# Side-chain replacements in a minibinder against a Photobacterium isochorismatase-like protein

The binder covers one face of a target helix and a neighbouring loop, a surface where leucines lie among charged and polar side chains. The target is an isochorismatase-like domain-containing protein from Photobacterium, and the 65-residue minibinder uses its second and third helices to meet it.

Target sequence: MKKALVIIDFINDIVDLNGKIPSCAQQVIDNNTIENANRSILWAQSQHIPCIYIKVGFHNNYLDLPLHSPMFGKAQSINALNLNDWGTQFHQNLLIEKDDIVITKPRVNPFHNTQLDSVLSANKITDIYFCGVSTTWAIQSAARDAHDRDYQVHIIADACTAATEEEHNISLTTLSRIATIHQSTDIK

Starting binder: GMTAEEIDRFAESNAAKVTKEMTRAGLTAFLLSIDKEVKNAGLPDNVGFVAMDAVWAEDKKKKAQ

Predicted complex (target, then binder):
């Protein structure tokens, strides 16, 4: 059994109140989501489990922006998710160091057109632990894709959040059918 | 439980133990030890989180010097 922790989209535009699209920012504060993710990162580090950091973002010229997407199409007009800007930097409280691996994804799903599958394959990973935002979108999409790739999928529930508590809880209900649900205090 | 002032003093005393020479493994072990201490004492998670954030901030400050 080989484990990886995949940490998704704890970036300022999404999780800081001053971000451009701060859909999860209040929930992150209310639930200590980043602190619980940090506890999970410390767990992974103590067990020599690789931590893989994911951010979503677009090139400064936005040539990679899906203009007709209801979710992403307006990002350019408000300069959101620009990879040159503070908005795609990780939240200041997130435990991350200079040499940690960072993968940039162009869409919701961290497997879509990224190096994530290659990194997991190179390390012979069988068990993926997800934390991050949002539970409804990136986490849901990642977990379903990982399950269909025959990974053992794990969700660290208190290290995830969504735009609302209701969305988060509904997402966990569906995820529990394809993943083991953990709390950051009892990851095994 | 602990007052806000006691929580801040706990955080400050732990941050004071951070050294420039602390390795990544040493910092990880130290942060985990704070979390365990708080849990073993039956204290709220917030006591640990404030202290661990302060330790992390101090480590970043010292590594930048």
């Amino acid at each position: 059994m080989k484990k990886a922790l995949v940490i998704i989209d704890f970036i300022n535009d999404i999780v800081d109140l001053n971000g451009k699209i701060p859909s999860c920012a209040q929930q992150v504060i209310d639930n200590n989501t980043i602190e619980n993710a940090n506890r999970s990162i410390l767990w992974a580090q103590s067990q020599h489990i690789p931590c893989i950091y994911i951010k979503v973002g677009f090139h400064n010229n936005y040539l990679d922006l899906p203009l007709h997407s209801p979710m992403f199409g307006k990002a350019q007009s408000i300069n959101a998710l620009n990879l040159n800007d503070w908005g795609t930097q990780f939240h200041q409280n997130l435990l991350i160091e200079k040499d940690d691996i960072v993968i940039t994804k162009p869409r919701v799903n961290p497997f879509h057109n990224t190096q994530l599958d290659s990194v997991l394959s190179a390390n012979k990973i069988t068990d993926i632990y997800f934390c991050g935002v949002s539970t409804t979108w990136a986490i849901q999409s990642a977990a379903r894709d990982a399950h269909d790739r025959d990974y053992q999928v794990h969700i660290i529930a208190d290290a995830c959040t969504a735009a609302t508590e209701e969305e988060h809880n509904i997402s966990l209900t569906t995820l529990s059918r394809i993943a083991t649900i953990h709390q950051s205090t009892d990851i095994k | 439980g602990m007052t806000a002032e006691e929580i801040d003093r706990f955080a400050e005393s732990n941050a004071a133990k951070v050294t420039k020479e602390m390795t990544r493994a040493g910092l990880t072990a130290f942060l985990l030890s704070i979390d365990k201490e708080v849990k073993n004492a039956g204290l709220p998670d917030n006591v640990g989180f404030v202290a661990m954030d302060a330790v992390w901030a101090e480590d970043k400050k010292k590594k930048a010097q």

All structures and outcomes here are computed rather than measured, with each effect judged by comparing predicted interfaces. Each mutant makes one replacement in the incumbent, the best design so far, and is compared with it.

## Leu32 to Phe

Relative to the starting design, is the Leu32 to Phe mutant a tighter or a looser binder? Much looser, by prediction.

Leu32, on the binder's second helix, rests against the target's Leu42. With phenylalanine there, the binder cannot be placed with confidence. The ring may be too bulky for the space, and leucine stays.

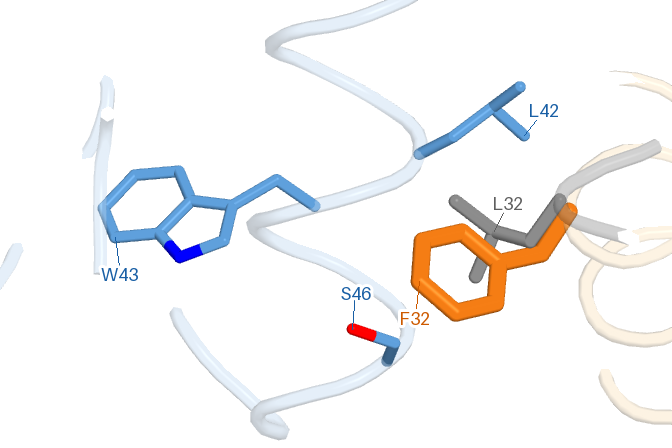
Leu32 to Phe, with the old side chain gray, the new one orange, and target residues Leu42, Trp43 and Ser46 blue. Here and below, any dashes link polar atoms that lie close in one sampled model; only those that persist from model to model count as bonds in the text.

## Phe49 to Ile

Is the Phe49 to Ile mutant expected to keep, gain or lose binding? It is likely to lose a great deal.

Phe49, on the binder's third helix, lies against the target's Asn32, Glu35 and Arg39. The mutant has no reliable pose, perhaps because a short, branched side chain cannot cover what the flat ring does.

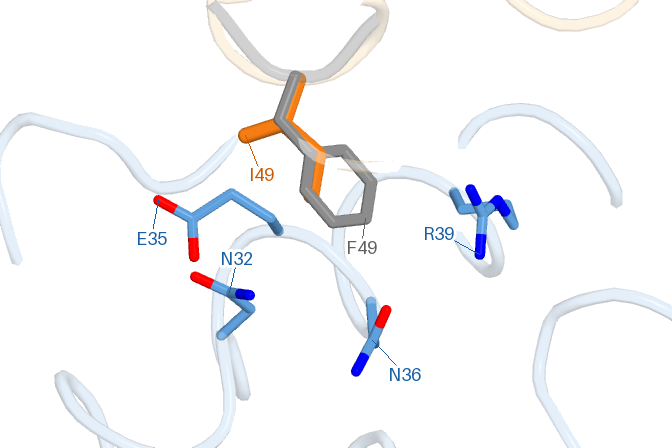
Phe49 to Ile, laid onto the incumbent's pose beside target residues Asn32, Glu35, Asn36 and Arg39.

## Asp53 to Arg

Is Asp53 to Arg harmful or helpful? Very helpful, according to the prediction.

Asp53, on the binder's third helix, puts a negative charge near the target's equally negative Glu35. Arginine forms a salt bridge with that glutamate instead. Turning a repulsion into an attraction probably explains the large gain, and this mutant becomes the incumbent.

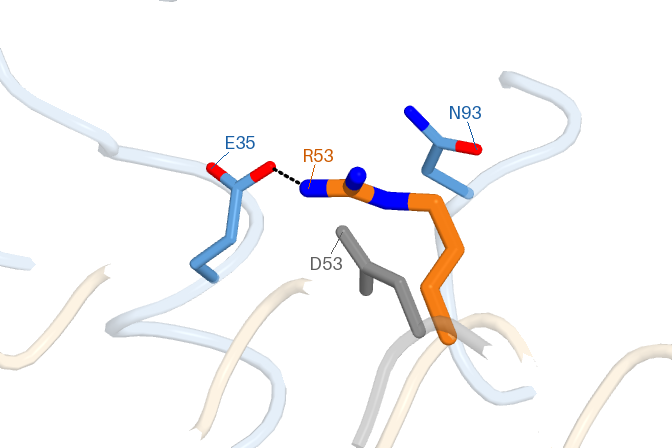
Asp53 to Arg, with target residues Glu35 and Asn93.

## Asp35 to Glu

With Asp35 changed to Glu, would the binder hold the target more firmly? No, its predicted hold is far weaker.

Asp35, on the binder's second helix, forms a salt bridge with the target's Arg39. Glutamate keeps that bridge and also leans against the arginine, but the binder's Asp45 loses its own bridge to it. The extra methylene seems to upset an arrangement in which two acids share one partner, so aspartate stays.

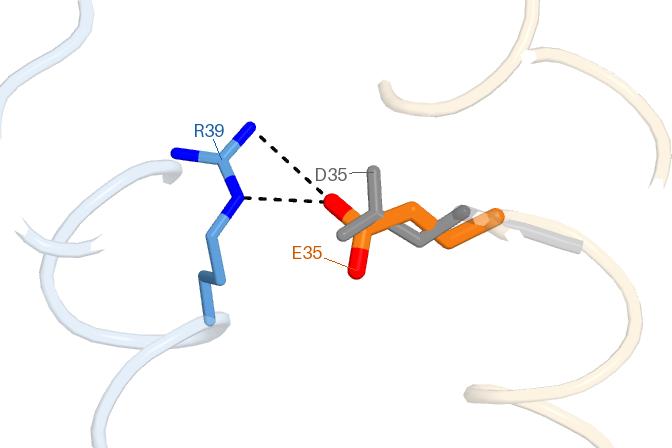
Asp35 to Glu, with the target's Arg39.

## Asp35 to Phe

At a best estimate, does Asp35 to Phe strengthen, weaken or preserve binding? It weakens binding greatly, by the computed estimate.

Phenylalanine has no charge with which to replace the salt bridge to the target's Arg39, and no trustworthy complex emerges. Lost charge and added bulk may both contribute.

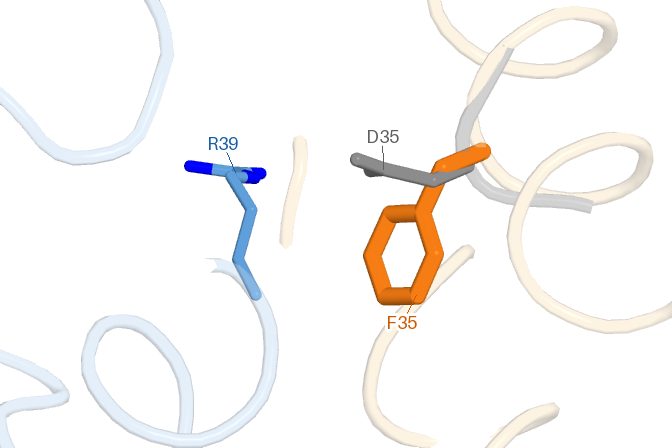
Asp35 to Phe, overlaid on the incumbent's pose near the target's Arg39.

## Arg24 to His

Does Arg24 to His improve complementarity at the interface? No, predicted binding worsens sharply.

In the incumbent, Arg24 reaches from the second helix to lie along the target's Glu97 and pair with its Asp100. Histidine touches the target's Gln45 instead, while the binder's Thr28 gains a contact with the target's Ser46. Shorter and mostly uncharged, histidine apparently cannot serve the acidic loop, and the replacement is dropped.

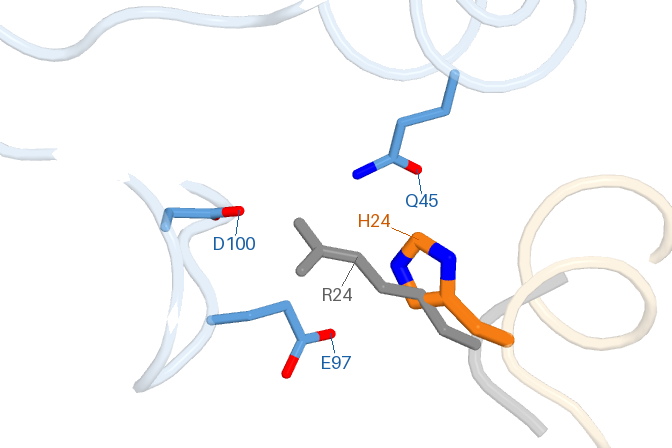
Arg24 to His, with target residues Gln45, Glu97 and Asp100.

## Arg24 to Ile

Compared with the incumbent, does the Arg24 to Ile mutant bind more tightly or more loosely? Far more loosely, as modelled.

Isoleucine offers only a short hydrocarbon where arginine meets the target's Glu97 and Asp100. The mutant's placement is too uncertain to show new contacts, but the loss of a long, positive side chain is a plausible cause.

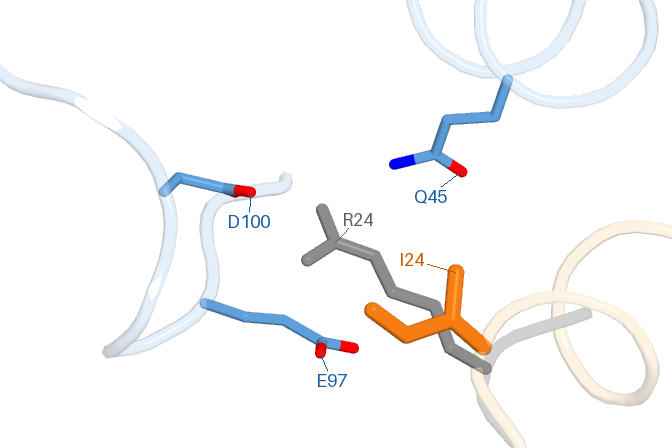
Arg24 to Ile, set onto the incumbent's pose beside target residues Gln45, Glu97 and Asp100.

## Asp35 to Met

Should we expect the Asp35 to Met mutant to keep, gain or lose binding? A heavy loss is expected.

Methionine is flexible but cannot form aspartate's salt bridge with the target's Arg39, and the binder finds no convincing position. Together with glutamate and phenylalanine, this suggests that the site needs both a negative charge and a short side chain.

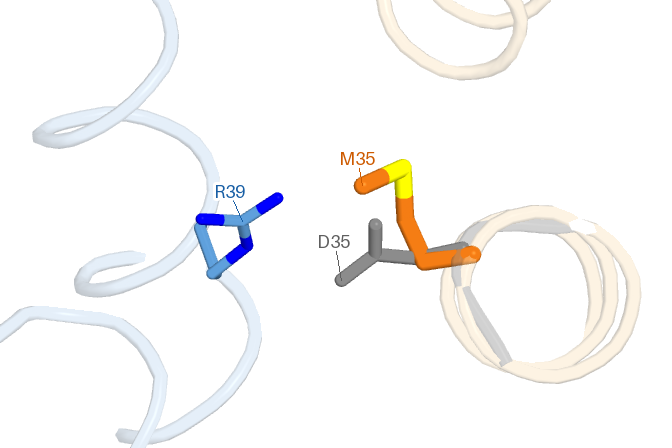
Asp35 to Met, laid onto the incumbent's pose next to the target's Arg39.

## Asp45 to Arg

Does Asp45 to Arg help or harm? It appears to do great harm to predicted binding.

Asp45, on the binder's third helix, is the other salt-bridge partner of the target's Arg39. Reversing its charge leaves no dependable pose, presumably because two arginines would now repel each other. The incumbent stands.

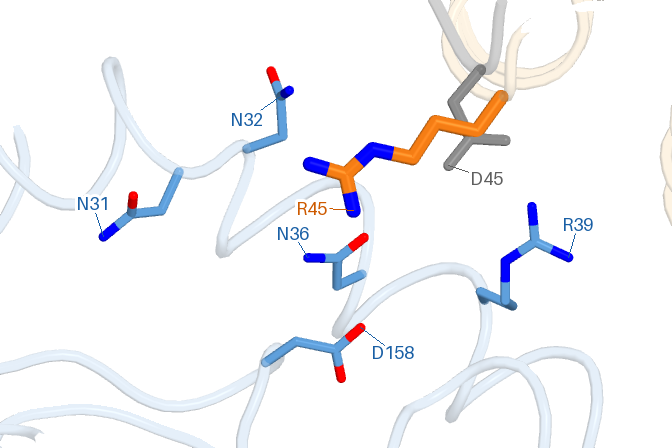
Asp45 to Arg, with target residues Asn31, Asn32, Asn36, Arg39 and Asp158.

## Arg24 to Ala

If Arg24 became Ala, would the binder grip the target more firmly? No, much less firmly in the prediction.

Alanine gives up the contacts with the target's Glu97 and Asp100 and makes no lasting ones of its own. The binder shifts, and its Thr28 trades the target's Leu42 for Ser46. Since even a small replacement fares poorly, the likely problem at this position is the missing charge and reach of arginine.

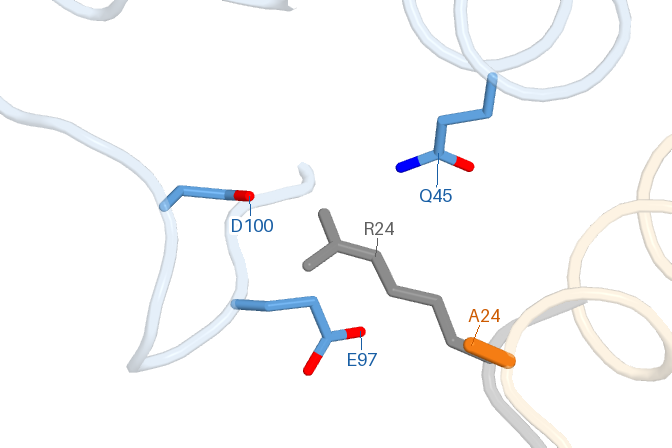
Arg24 to Ala, with target residues Gln45, Glu97 and Asp100.

## Asp59 to Tyr

What is the best estimate for Asp59 to Tyr: stronger, weaker or unchanged binding? Much stronger, by this prediction.

Asp59, on the binder's third helix, sits near the like charge of the target's Glu97. Tyrosine rests against that glutamate and hydrogen-bonds to it. Elsewhere, the binder's Leu31 gains contact with the target's Leu95, and the binder's Trp56 gains hydrogen bonds to the target backbone at Gln92 and Leu94, though the binder's Thr28 stops packing against the target's Gln45.

Relieving the repulsion and adding a ring may together seat the binder better on the loop. This mutant, which also carries Arg53, becomes the incumbent.

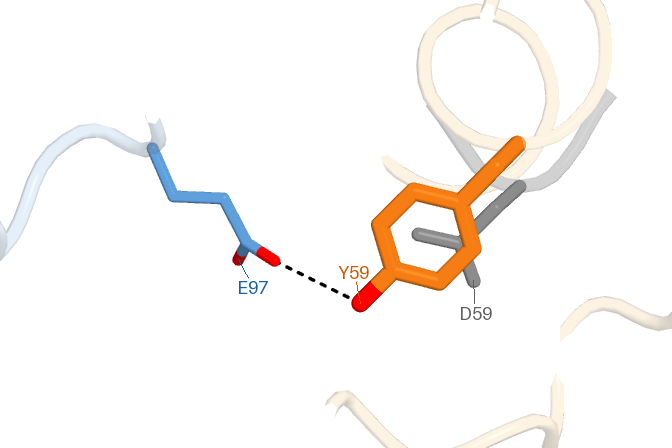
Asp59 to Tyr, with the target's Glu97.

## Arg53 to Trp

Does Arg53 to Trp make the two surfaces a better match? No, modelled binding is far worse.

The incumbent's Arg53 pairs with the target's Glu35 and touches its Asn93, and tryptophan keeps only the latter contact. The binder also loses the salt bridge from its Arg24 to the target's Asp100, the packing of its Leu31 against the target's Leu95, and the hydrogen bond from its Trp56 to the target's Gln92 backbone. A large neutral ring seems both to forfeit the charge pair and to unsettle the loop contacts, so arginine stays.

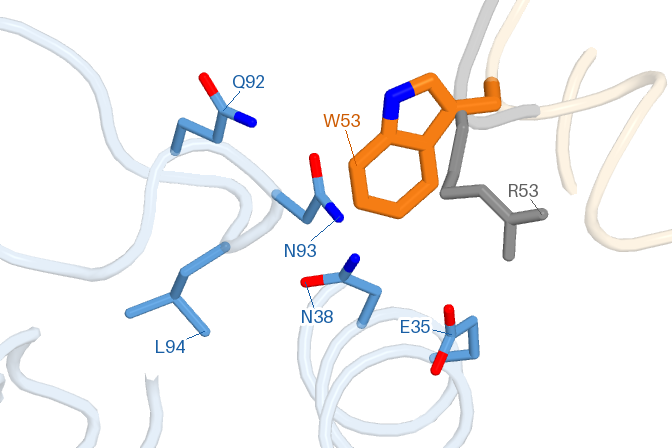
Arg53 to Trp, with target residues Glu35, Asn38, Gln92, Asn93 and Leu94.

## Phe49 to Tyr

Is the Phe49 to Tyr mutant a tighter or a looser binder than the incumbent? It is predicted to be much looser.

Tyrosine keeps the ring's contacts with the target's Asn32, Glu35 and Arg39, and adds hydrogen bonds to the target's Asn36 and Arg39. These contacts do not explain the loss. Extra hydrogen bonds in a modelled structure are no guarantee of a better design.

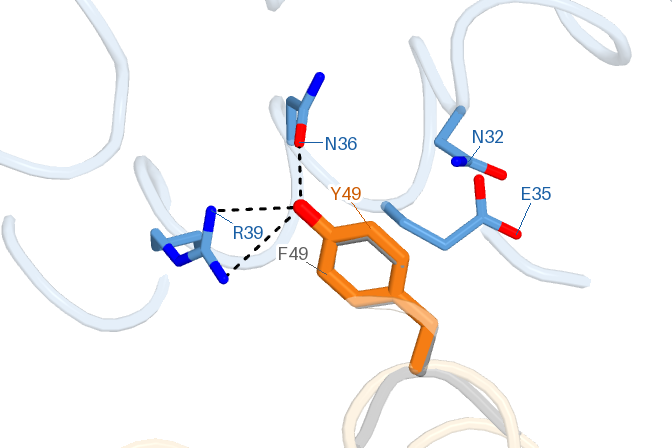
Phe49 to Tyr, with target residues Asn32, Glu35, Asn36 and Arg39.

## Phe49 to Leu

Is binding likely to be kept, gained or lost with Phe49 to Leu? A large loss is predicted.

Leucine still touches the target's Asn32 and Glu35 but misses its Arg39. Farther away, the binder's Arg24 loses its bridge to the target's Asp100, the binder's Trp56 leaves the target's Ile96, and the binder's Tyr59 no longer hydrogen-bonds to the target's Glu97. With isoleucine and tyrosine also faring poorly, the site appears to prefer a plain phenyl ring.

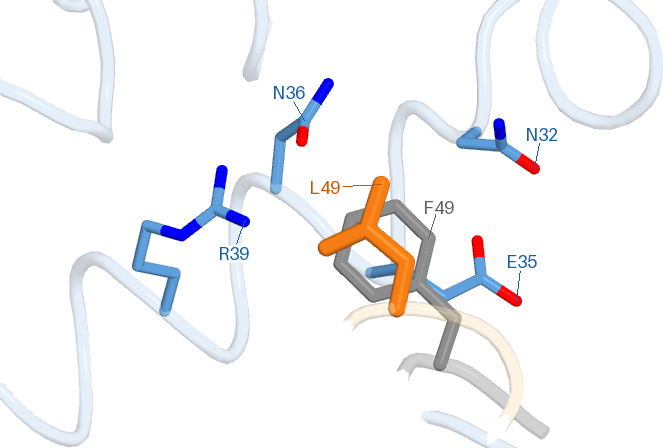
Phe49 to Leu, with target residues Asn32, Glu35, Asn36 and Arg39.

## Gly48 to Phe

Is Gly48 to Phe harmful or helpful? Helpful, as computed.

Gly48, on the binder's third helix, has no consistent contact with the target, whereas phenylalanine lies against the target's Arg39. The binder's Met52 now meets the target's Glu35 and Asn38, and the binder's Thr28 again packs against the target's Gln45. The ring probably fills unused space, and replacing a flexible glycine may also steady the helix. This mutant becomes the incumbent, retaining Arg53 and Tyr59.

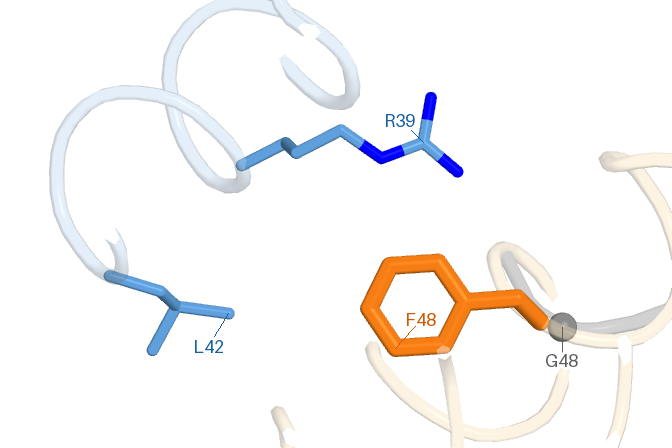
Gly48 to Phe, with target residues Arg39 and Leu42.

## Thr28 to His

Would Thr28 to His give the binder a firmer hold? No, its predicted hold is about as firm as before.

Thr28, on the binder's second helix, touches the target's Leu42, Gln45 and Ser46 and hydrogen-bonds to that glutamine. Histidine keeps only the packing against Leu42 and Gln45. Either the lost contacts matter little or the larger ring compensates for them. With no gain, threonine stays.

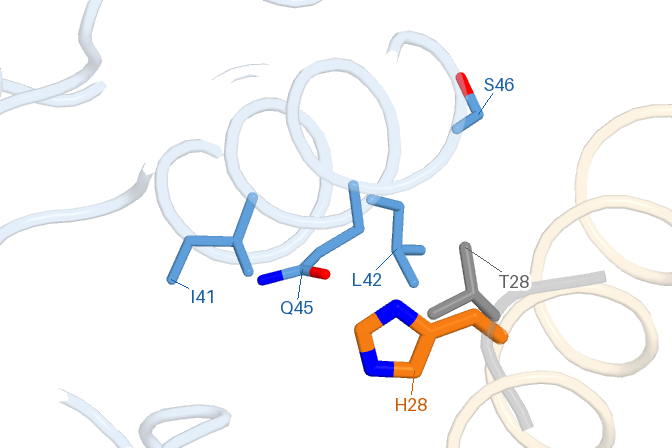
Thr28 to His, with target residues Ile41, Leu42, Gln45 and Ser46.

## Leu32 to Ile

By the best estimate, does Leu32 to Ile strengthen, weaken or preserve binding? It roughly preserves predicted binding.

Isoleucine rests against the target's Leu42 just as leucine does. Set beside the phenylalanine result, this suggests that an aliphatic side chain of the same size matters more than where it branches. The incumbent is unchanged.

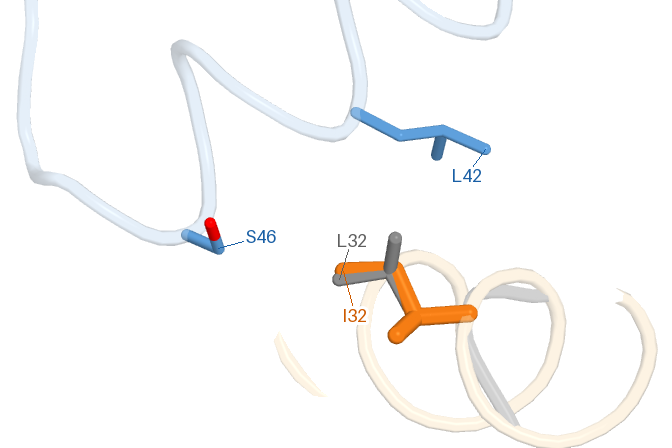
Leu32 to Ile, with target residues Leu42 and Ser46.

## Gly48 to Phe, Asp53 to Arg and Asp59 to Tyr together

The best design overall carries these three replacements, all on the third helix. It ranks far above the start, and its interface is predicted with confidence.

Final binder: GMTAEEIDRFAESNAAKVTKEMTRAGLTAFLLSIDKEVKNAGLPDNVFFVAMRAVWAEYKKKKAQ

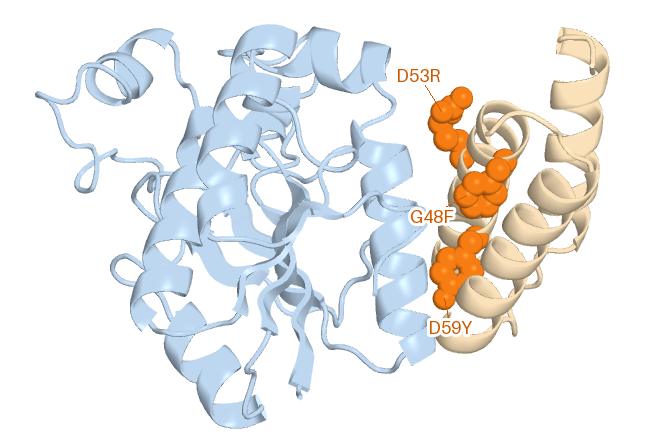
The whole final complex, with the target pale blue, the binder pale orange, and the side chains that differ from the start as orange spheres.

The predictions favor a binder that answers the target's charges. Short acids at binder positions 35 and 45 share the target's Arg39, an arginine at binder position 53 pairs with the target's Glu35, and another at 24 bridges to the target's Glu97 and Asp100. At binder position 59, tyrosine suits the target's Glu97 far better than aspartate does.

For packing, they favor phenylalanines at binder positions 48 and 49, against the target's Arg39, and leucine or isoleucine at 32, against its Leu42. Binder position 28 accepts threonine or histidine. The binder's Leu31, Met52, Trp56 and Lys60 also contact the target, with Trp56 lying along the loop, but no mutant tests them.

The predictions argue against like charges facing each other at binder positions 45, 53 and 59, giving up the arginine at 24 or 53, and lengthening or neutralizing the acid at 35. They also disfavor phenylalanine at 32 and even seemingly conservative replacements at 49.